The target is a HEPN domain-containing protein from Actinomycetes, possibly a single domain of it.

Target sequence: MPVDDLIRRVAVDRLELSATHLSAADHLLRESRFRMCVGRFYYAMYHVARAAAFVAFRGDDYERHAVLPQNLPSDLRDVDALSQDLQFARLLRNDADYDPYPASDQVWEADARGLSATASSFCAVVEQFVRSELESGI

Starting nanobody, numbered sequentially along the chain: QVQLVESGGGLVQAGGSLRLSCVVSGSISDTNVMGWYRQAPGKQRELVAAIRPSDRTIYVDSVKGRFTISKDNAKKTVYLQMNSLKPEDTADYFCNLGEFYSKIGSVWGQGTQVTVSS

Modelled complex:
């Protein structure tokens, strides 16, 4: 398989995985499952960001969670802000995964709703970049 | 117009402590997230710590247990207490104020330099 066809397949698979996480997060949010949806919003952002890195760097997708925000493509609009958003979302997800307190899911509502807006905007912008790169024959 | 002014940076030996302050001029809303970021030479700016609207704090793993973020609403000031400092903490430290959980259109201070000598 030619390298460009492999890059396209992997990038599209990452976009689909991102969309799956985003859909799951939106569903959990509608059910007021706030803590759980934080992780899904982060992974939606993570996978679309890996797709962007993969197409821009021709197969380097920086899979490590801590490294990926520092390696977003420089021609993304507002890339520094997007990098910071991804890094913040990662740490929010770490807190949601590992902090047993507070036990009440309701204290996560503000985090979940705030991240929902950020994740939706992030994924839309980054997916547009990925699709534009794939259309231009990278 | 919101402005952020950082202070408290300086030169310190490894194992020492510093307390950074960020004074906010202007209005702060209940939807603002305030935090500290740092940038080492040749690196991108990275999150260090933040206070969420619920007053809950978040930290990057490399500073957990060593750094504490706090705020004083009456003084419109955010603090970063940095203990057990290491040479790898050397960076410019920036205060940030953003809306919800987005840095697009957020406000940054000018930064304060922290240098940790071995």
């Amino acid at each position: 398989m030619p390298v460009d066809d492999l890059i396209r397949r992997v990038a599209v698979d990452r976009l689909e995985l991102s969309a799956t996480h985003l859909s799951a997060a939106d569903h959990l949010l509608r059910e007021s499952r706030f803590r759980m949806c934080v992780g899904r919003f982060y992974y939606a952002m993570y996978h679309v960001a890996r797709a962007a890195a993969f197409v821009a760097f021709r197969g380097d997708d920086y899979e490590r969670h801590a490294v990926l925000p520092q390696n977003l493509p420089s021609d993304l609009r507002d890339v520094d802000a997007l990098s910071q958003d991804l890094q913040f979302a990662r740490l929010l997800r770490n807190d949601a995964d590992y902090d047993p307190y507070p036990a009440s899911d309701q204290v996560w509502e503000a985090d979940a709703r705030g991240l929902s807006a950020t994740a939706s905007s992030f994924c839309a912008v980054v997916e547009q970049f990925v699709r534009s790169e794939l259309e231009s024959g990278i | 117009q919101v402005q952020l002014v950082e202070s408290g940076g300086g030169l310190v030996q490894a194992g020492g402590s510093l307390r950074l302050s960020c004074v906010v001029s202007g209005s702060i809303s209940d939807t603002n997230v305030m935090g500290w970021y740092r940038q080492a030479p040749g690196k991108q700016r990275e999150l260090v710590a933040a206070i969420r609207p619920s007053d809950r704090t978040i930290y990057v793993d490399s500073v957990k247990g060593r750094f504490t973020i706090s705020k004083d609403n009456a003084k419109k000031t955010v603090y970063l207490q940095m203990n057990s400092l290491k040479p790898e903490d050397t960076a410019d430290y920036f205060c940030n104020l953003g809306e919800f959980y987005s840095k697009i259109g957020s406000v940054w201070g000018q930064g304060t330099q922290v240098t940790v000598s071995s």

All structures and binding outcomes here come from computational prediction, not from measurement.

## Variant 1: A50W

A50, in the binder's CDR2, lies against target F88. For A50W, predicted binding to the target is far lower. The model cannot place this variant reliably, so its contacts are unknown. Tryptophan probably needs more room than there is beside F88, and the starting design remains the current lead.

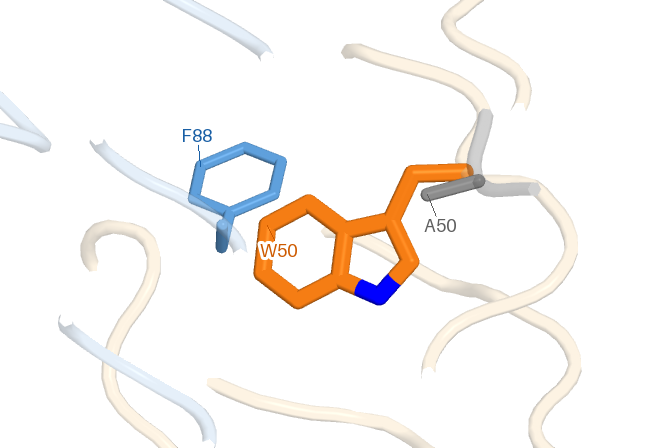
A50W beside target F88, with the old side chain in gray, the new one in orange and target residues in blue. Dashes in these pictures mark polar contacts in a single prediction; some don't hold up in repeat predictions, and the text doesn't count them.

## Variant 2: I58R

Also in CDR2, I58 rests on a hydrophobic patch formed by target F88, L91 and L92. With I58R, the predicted trend in binding is sharply downward. Again no dependable complex emerges. A long, charged side chain is likely a poor partner for this nonpolar surface, and the mutation is dropped.

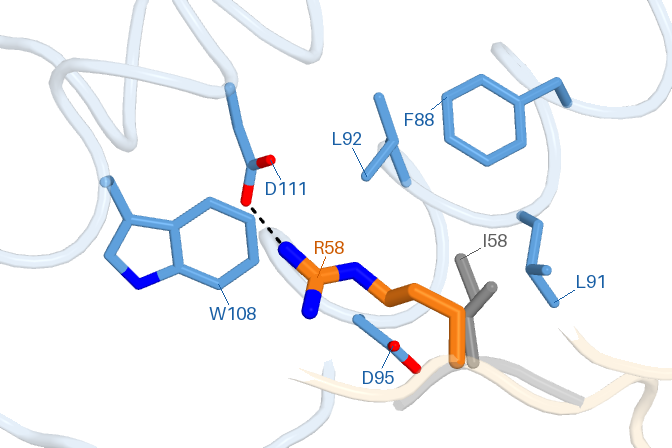
I58R with target F88, L91, L92, D95, W108 and D111.

## Variant 3: F100Q

F100, in CDR3, touches target G114. With F100Q introduced, the binder's predicted affinity rises. Glutamine touches the same glycine, so the contacts do not explain the gain, though they suggest that an aromatic ring is unnecessary here. This variant becomes the current lead.

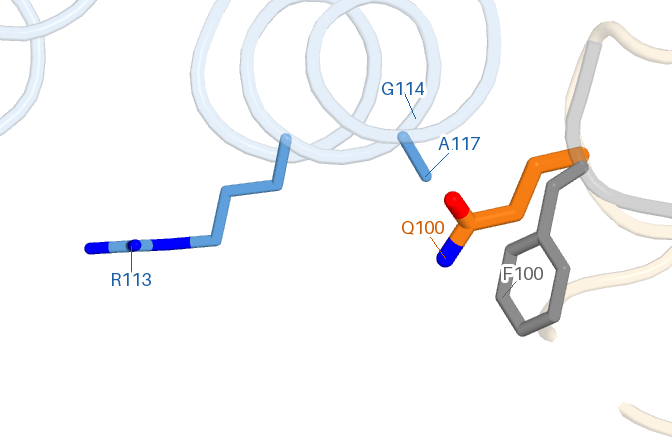
F100Q near target R113, G114 and A117.

## Variant 4: K103P

The binder's K103, in CDR3, lies along target A81 and Q84, and its backbone hydrogen-bonds to target D85. Carrying K103P, the binder is predicted to form a weaker interaction than the current lead does. Proline loses those contacts and only grazes target T118, while binder Q100 leaves target G114. Having no amide hydrogen and a restricted backbone, proline probably disrupts the way the loop meets D85. Lysine stays.

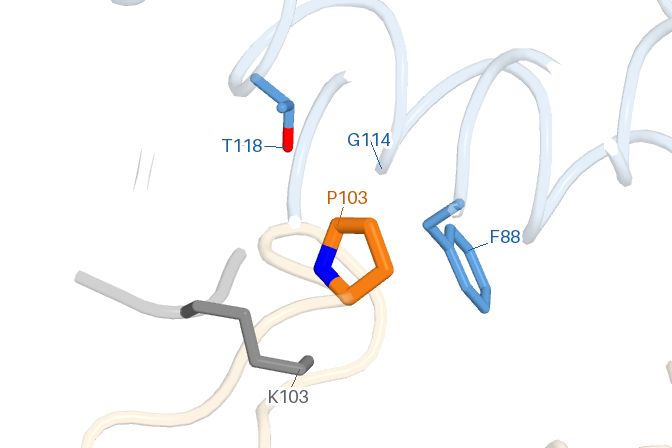
K103P with target F88, G114 and T118, the old binder superimposed on the new pose.

## Variant 5: R52H

R52, in CDR2, reaches across target F88 and L92 and forms salt bridges with target D95 and D111. For this binder, R52H is predicted to hinder binding severely. The model finds no convincing arrangement for the pair. Histidine is shorter and mostly uncharged at neutral pH, so it probably cannot serve both aspartates. Arginine is retained.

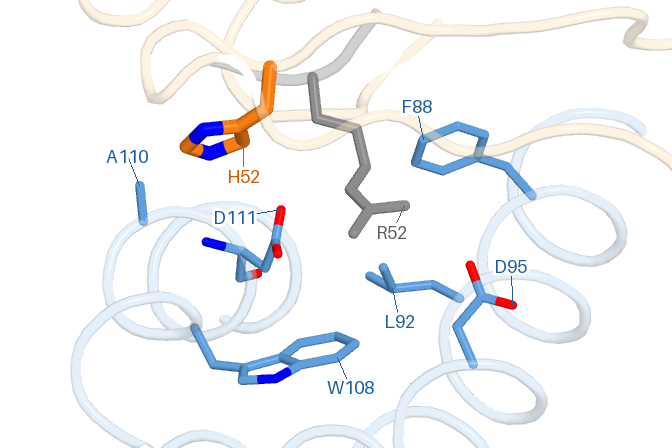
R52H among target F88, L92, D95, W108, A110 and D111.

## Variant 6: R56V

The binder's R56, in CDR2, contacts target P102 and W108, hydrogen-bonds to the backbone of target V107 and forms a salt bridge with target D111. For R56V, modelled binding is lower. Valine merely brushes P102 and V107. It seems to lack both the reach and the charge this site favors, and the current lead is unchanged.

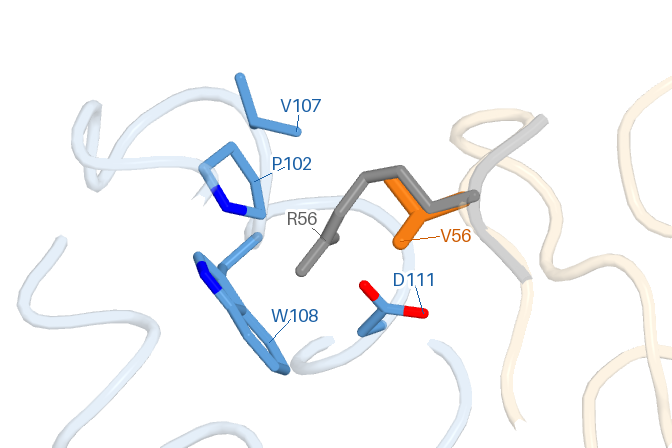
R56V with target P102, V107, W108 and D111.

## Variant 7: R56K

R56K replaces the same arginine, the partner of target P102, V107, W108 and D111, with lysine. The predicted effect on binding has no clear direction. Lysine keeps the contact with target W108 and forms its salt bridge with target D99 instead. Together with the valine result, this suggests that a long, positive side chain matters more than which aspartate it meets. The current lead keeps arginine.

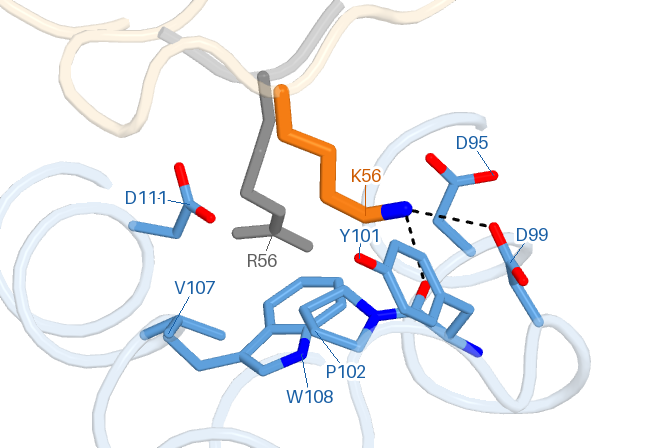
R56K with target D95, D99, Y101, P102, V107, W108 and D111.

## Variant 8: K103L

Back in CDR3, K103 touches target A81 and Q84 and bonds to target D85 through its backbone. With K103L introduced, computed affinity rises. Leucine preserves all of these interactions. In the binder's framework, R45 and L47 gain backbone hydrogen bonds to Q84, while Y37 and W108 lose contact with it. Lysine formed no salt bridge here, so a nonpolar side chain may fill the space better while leaving the backbone free to bond. The current lead now carries F100Q and K103L.

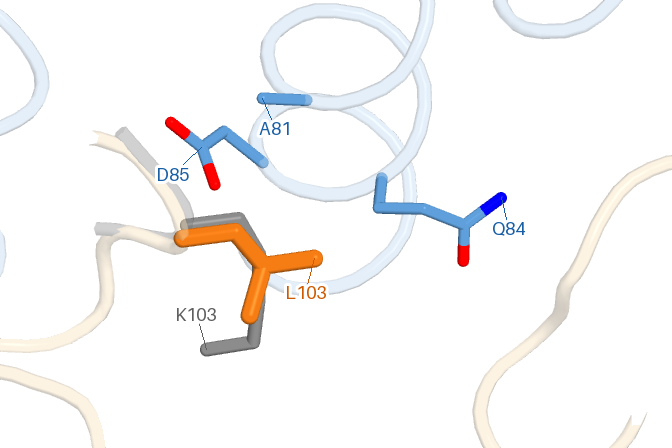
K103L against target A81, Q84 and D85.

## Variant 9: S102H

S102, in CDR3, hydrogen-bonds to target D85 and touches target T118. Carrying S102H, the binder is expected to bind more weakly than the current lead. Histidine makes only glancing contact with target D85, T118 and S121, and binder Y101 loses its contact with target L92. The missing hydrogen bond to D85 is a likely cause, and the mutation is set aside.

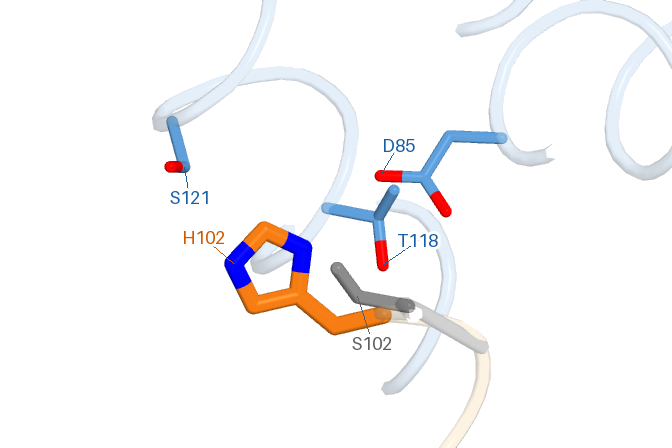
S102H near target D85, T118 and S121.

## Variant 10: Y101N and S102R

The binder's Y101, in CDR3, contacts target F88, L92, D111 and G114 and hydrogen-bonds to D111. Its neighbor S102 bonds to target D85 and touches target T118. Together, Y101N and S102R are predicted to be about neutral for binding.

The binder settles into a different position. Asparagine only skims target G114, A117 and T118, but arginine forms a salt bridge with D85. Binder L103 moves onto F88 and L92, and binder R56 trades target D111 for D99. These new contacts may offset the loss of the tyrosine, although the two effects cannot be separated. Neither mutation is carried forward.

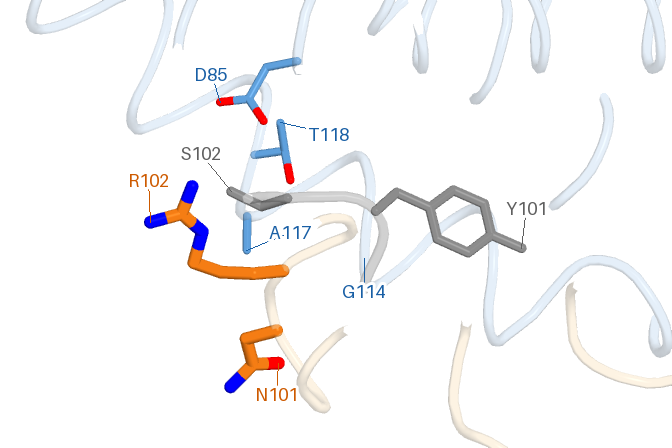
Y101N and S102R with target D85, G114, A117 and T118, the old binder superimposed on the new pose.

## Variant 11: Q100G and S102T

In the current lead, Q100 touches target G114 and makes a backbone hydrogen bond to target T118, while S102 bonds to target D85 and also touches T118. For Q100G with S102T, predicted binding is much higher.

Glycine has no consistent contact with the target, and threonine keeps the bond to D85. Binder P53 and Y101 both gain contact with target A110, and Y101 adds a hydrogen bond to the backbone of target D111, though a few contacts elsewhere disappear. Glycine's flexibility and threonine's branched side chain may help the loop seat the tyrosine, but neither mutation can be credited alone. Both join K103L in the current lead.

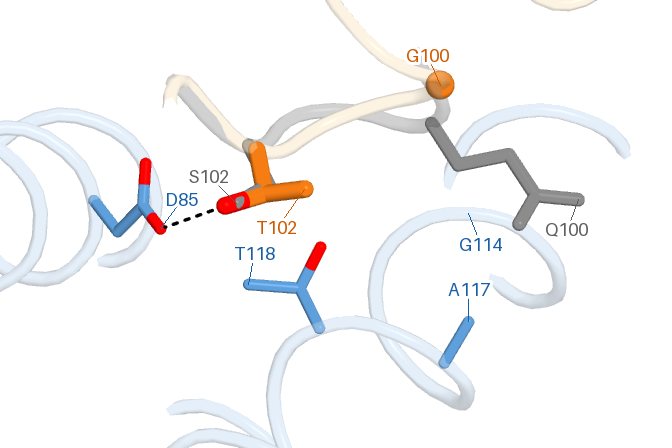
Q100G and S102T with target D85, G114, A117 and T118.

## Variant 12: I58D

The binder's I58 still covers target F88, L91 and L92. With I58D, predicted binding heads steeply downward, and the model offers no trustworthy complex. Aspartate would put a charge on the hydrophobic patch and might also be repelled by nearby target D95. Given the arginine result, charge of either sign appears unwelcome. Isoleucine stays.

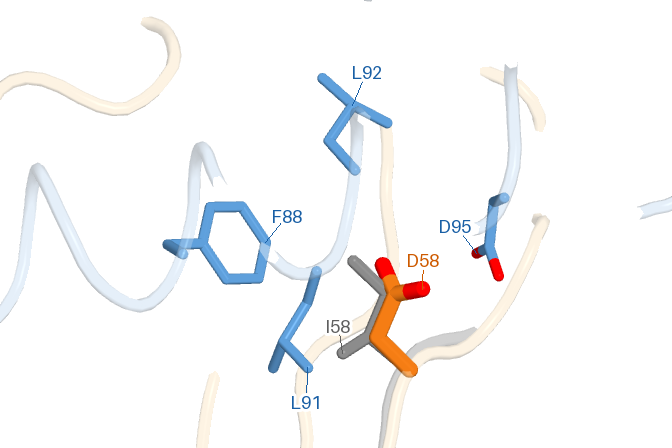
I58D with target F88, L91, L92 and D95.

## Variant 13: A50V and L103F

Binder A50 touches target F88, while binder L103 contacts target A81 and Q84 and bonds through its backbone to target D85. With A50V and L103F introduced, modelled affinity falls.

Valine still touches F88, and phenylalanine keeps leucine's interactions while also leaning on D85 and F88. However, binder R52 loses its salt bridge to target D95, and binder P53 and Y101 leave target A110. Extra bulk around F88, from either mutation or both, may nudge the binder away from those partners. The pair is dropped.

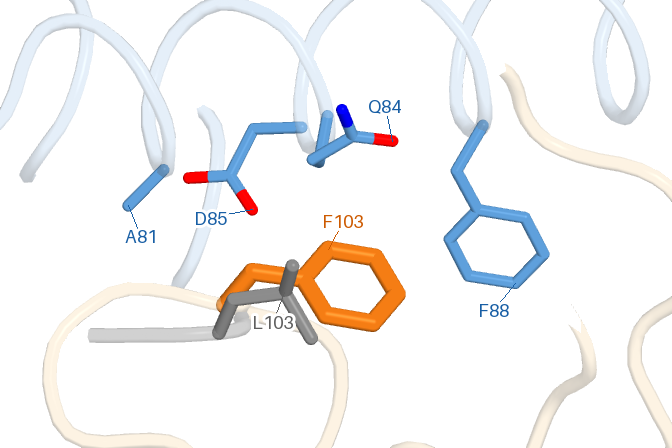
L103F against target A81, Q84, D85 and F88.

## Variant 14: I58V

I58V removes one carbon from the binder side chain that spans target F88, L91 and L92. Carrying it, the binder forms a predicted interaction that roughly matches that of the current lead. Valine touches only F88, so staying nonpolar seems to matter more than reaching both leucines. The current lead is unchanged.

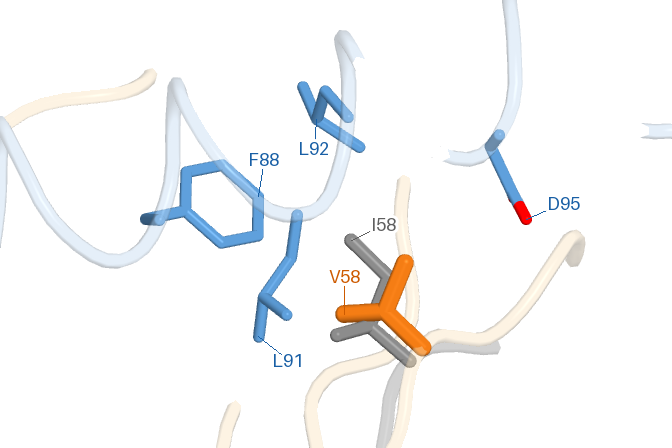
I58V with target F88, L91, L92 and D95.

## Variant 15: Y101W and T102V

Binder Y101 now contacts target F88, L92, A110, D111 and G114, with hydrogen bonds to target D111 and T118. Binder T102 hydrogen-bonds to target D85. In combination, Y101W and T102V are predicted to hinder binding greatly.

Tryptophan keeps most of the tyrosine's packing but none of its hydrogen bonds, and valine only grazes T118. Binder L103 also loses its backbone bond to D85. Removing both hydroxyl groups probably undoes the loop's polar anchoring, though each mutation's share is unknown. Neither is kept.

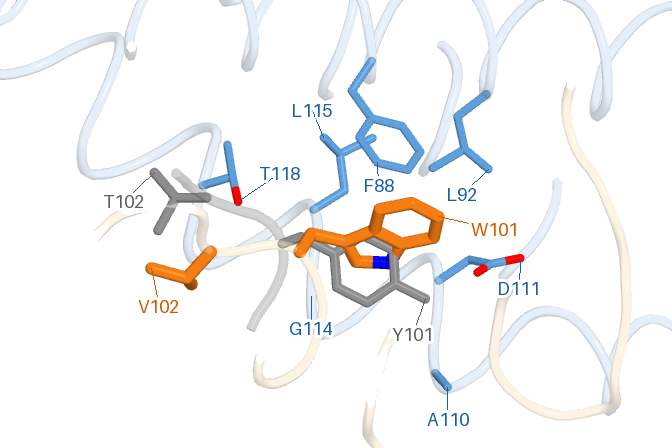
Y101W and T102V with target F88, L92, A110, D111, G114, L115 and T118.

## Variant 16: I104V

I104, in CDR3, touches target D78, in a loop, and target L82, in a helix. For I104V, predicted binding is essentially steady. Valine keeps only D78, and a few contacts change elsewhere, including loss of the salt bridge between binder R52 and target D95. The position appears to tolerate a slightly smaller side chain, and the current lead keeps isoleucine.

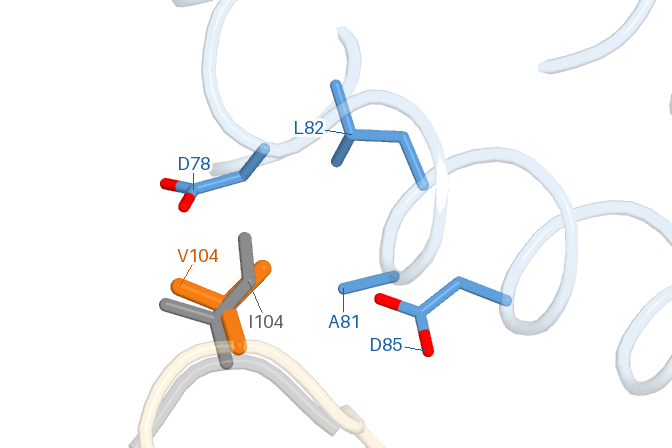
I104V with target D78, A81, L82 and D85.

## The final design

The best design overall is variant 11, which differs from the start by F100G, S102T and K103L. Its interface is modelled with confidence, and it is predicted to bind far better than the starting nanobody.

Final sequence: QVQLVESGGGLVQAGGSLRLSCVVSGSISDTNVMGWYRQAPGKQRELVAAIRPSDRTIYVDSVKGRFTISKDNAKKTVYLQMNSLKPEDTADYFCNLGEGYTLIGSVWGQGTQVTVSS

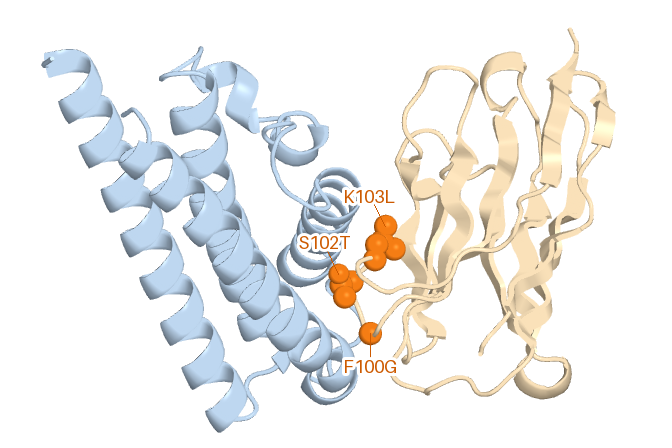
The final complex, with the target in pale blue, the binder in pale orange and the side chains that differ from the start as orange spheres.

## What this target wants from a binder

The site is mostly helical, with a hydrophobic center at target F88, L91 and L92. Binder V33, L47, A50, R52, I58 and Y101 all gather around F88 or the neighboring leucines. Here the predictions favor a small residue at binder position 50 and isoleucine or valine at 58. They disfavor tryptophan at 50 and either charge at 58.

Aspartates flank this center, and the predictions favor meeting them with positive charges or hydrogen bond donors. That means arginine at binder position 52 for target D95 and D111, and arginine or lysine at 56. Histidine at 52 and valine at 56 are poor substitutes.

In CDR3, the favored combination is glycine at 100, tyrosine at 101 bonding to target D111, and threonine at 102 bonding to target D85. Leucine suits 103, where the backbone also engages D85, and isoleucine or valine suits 104. The predictions argue against histidine at 102, proline at 103, removing the hydroxyls at 101 and 102 without replacing their polar contacts, and enlarging 50 and 103 together.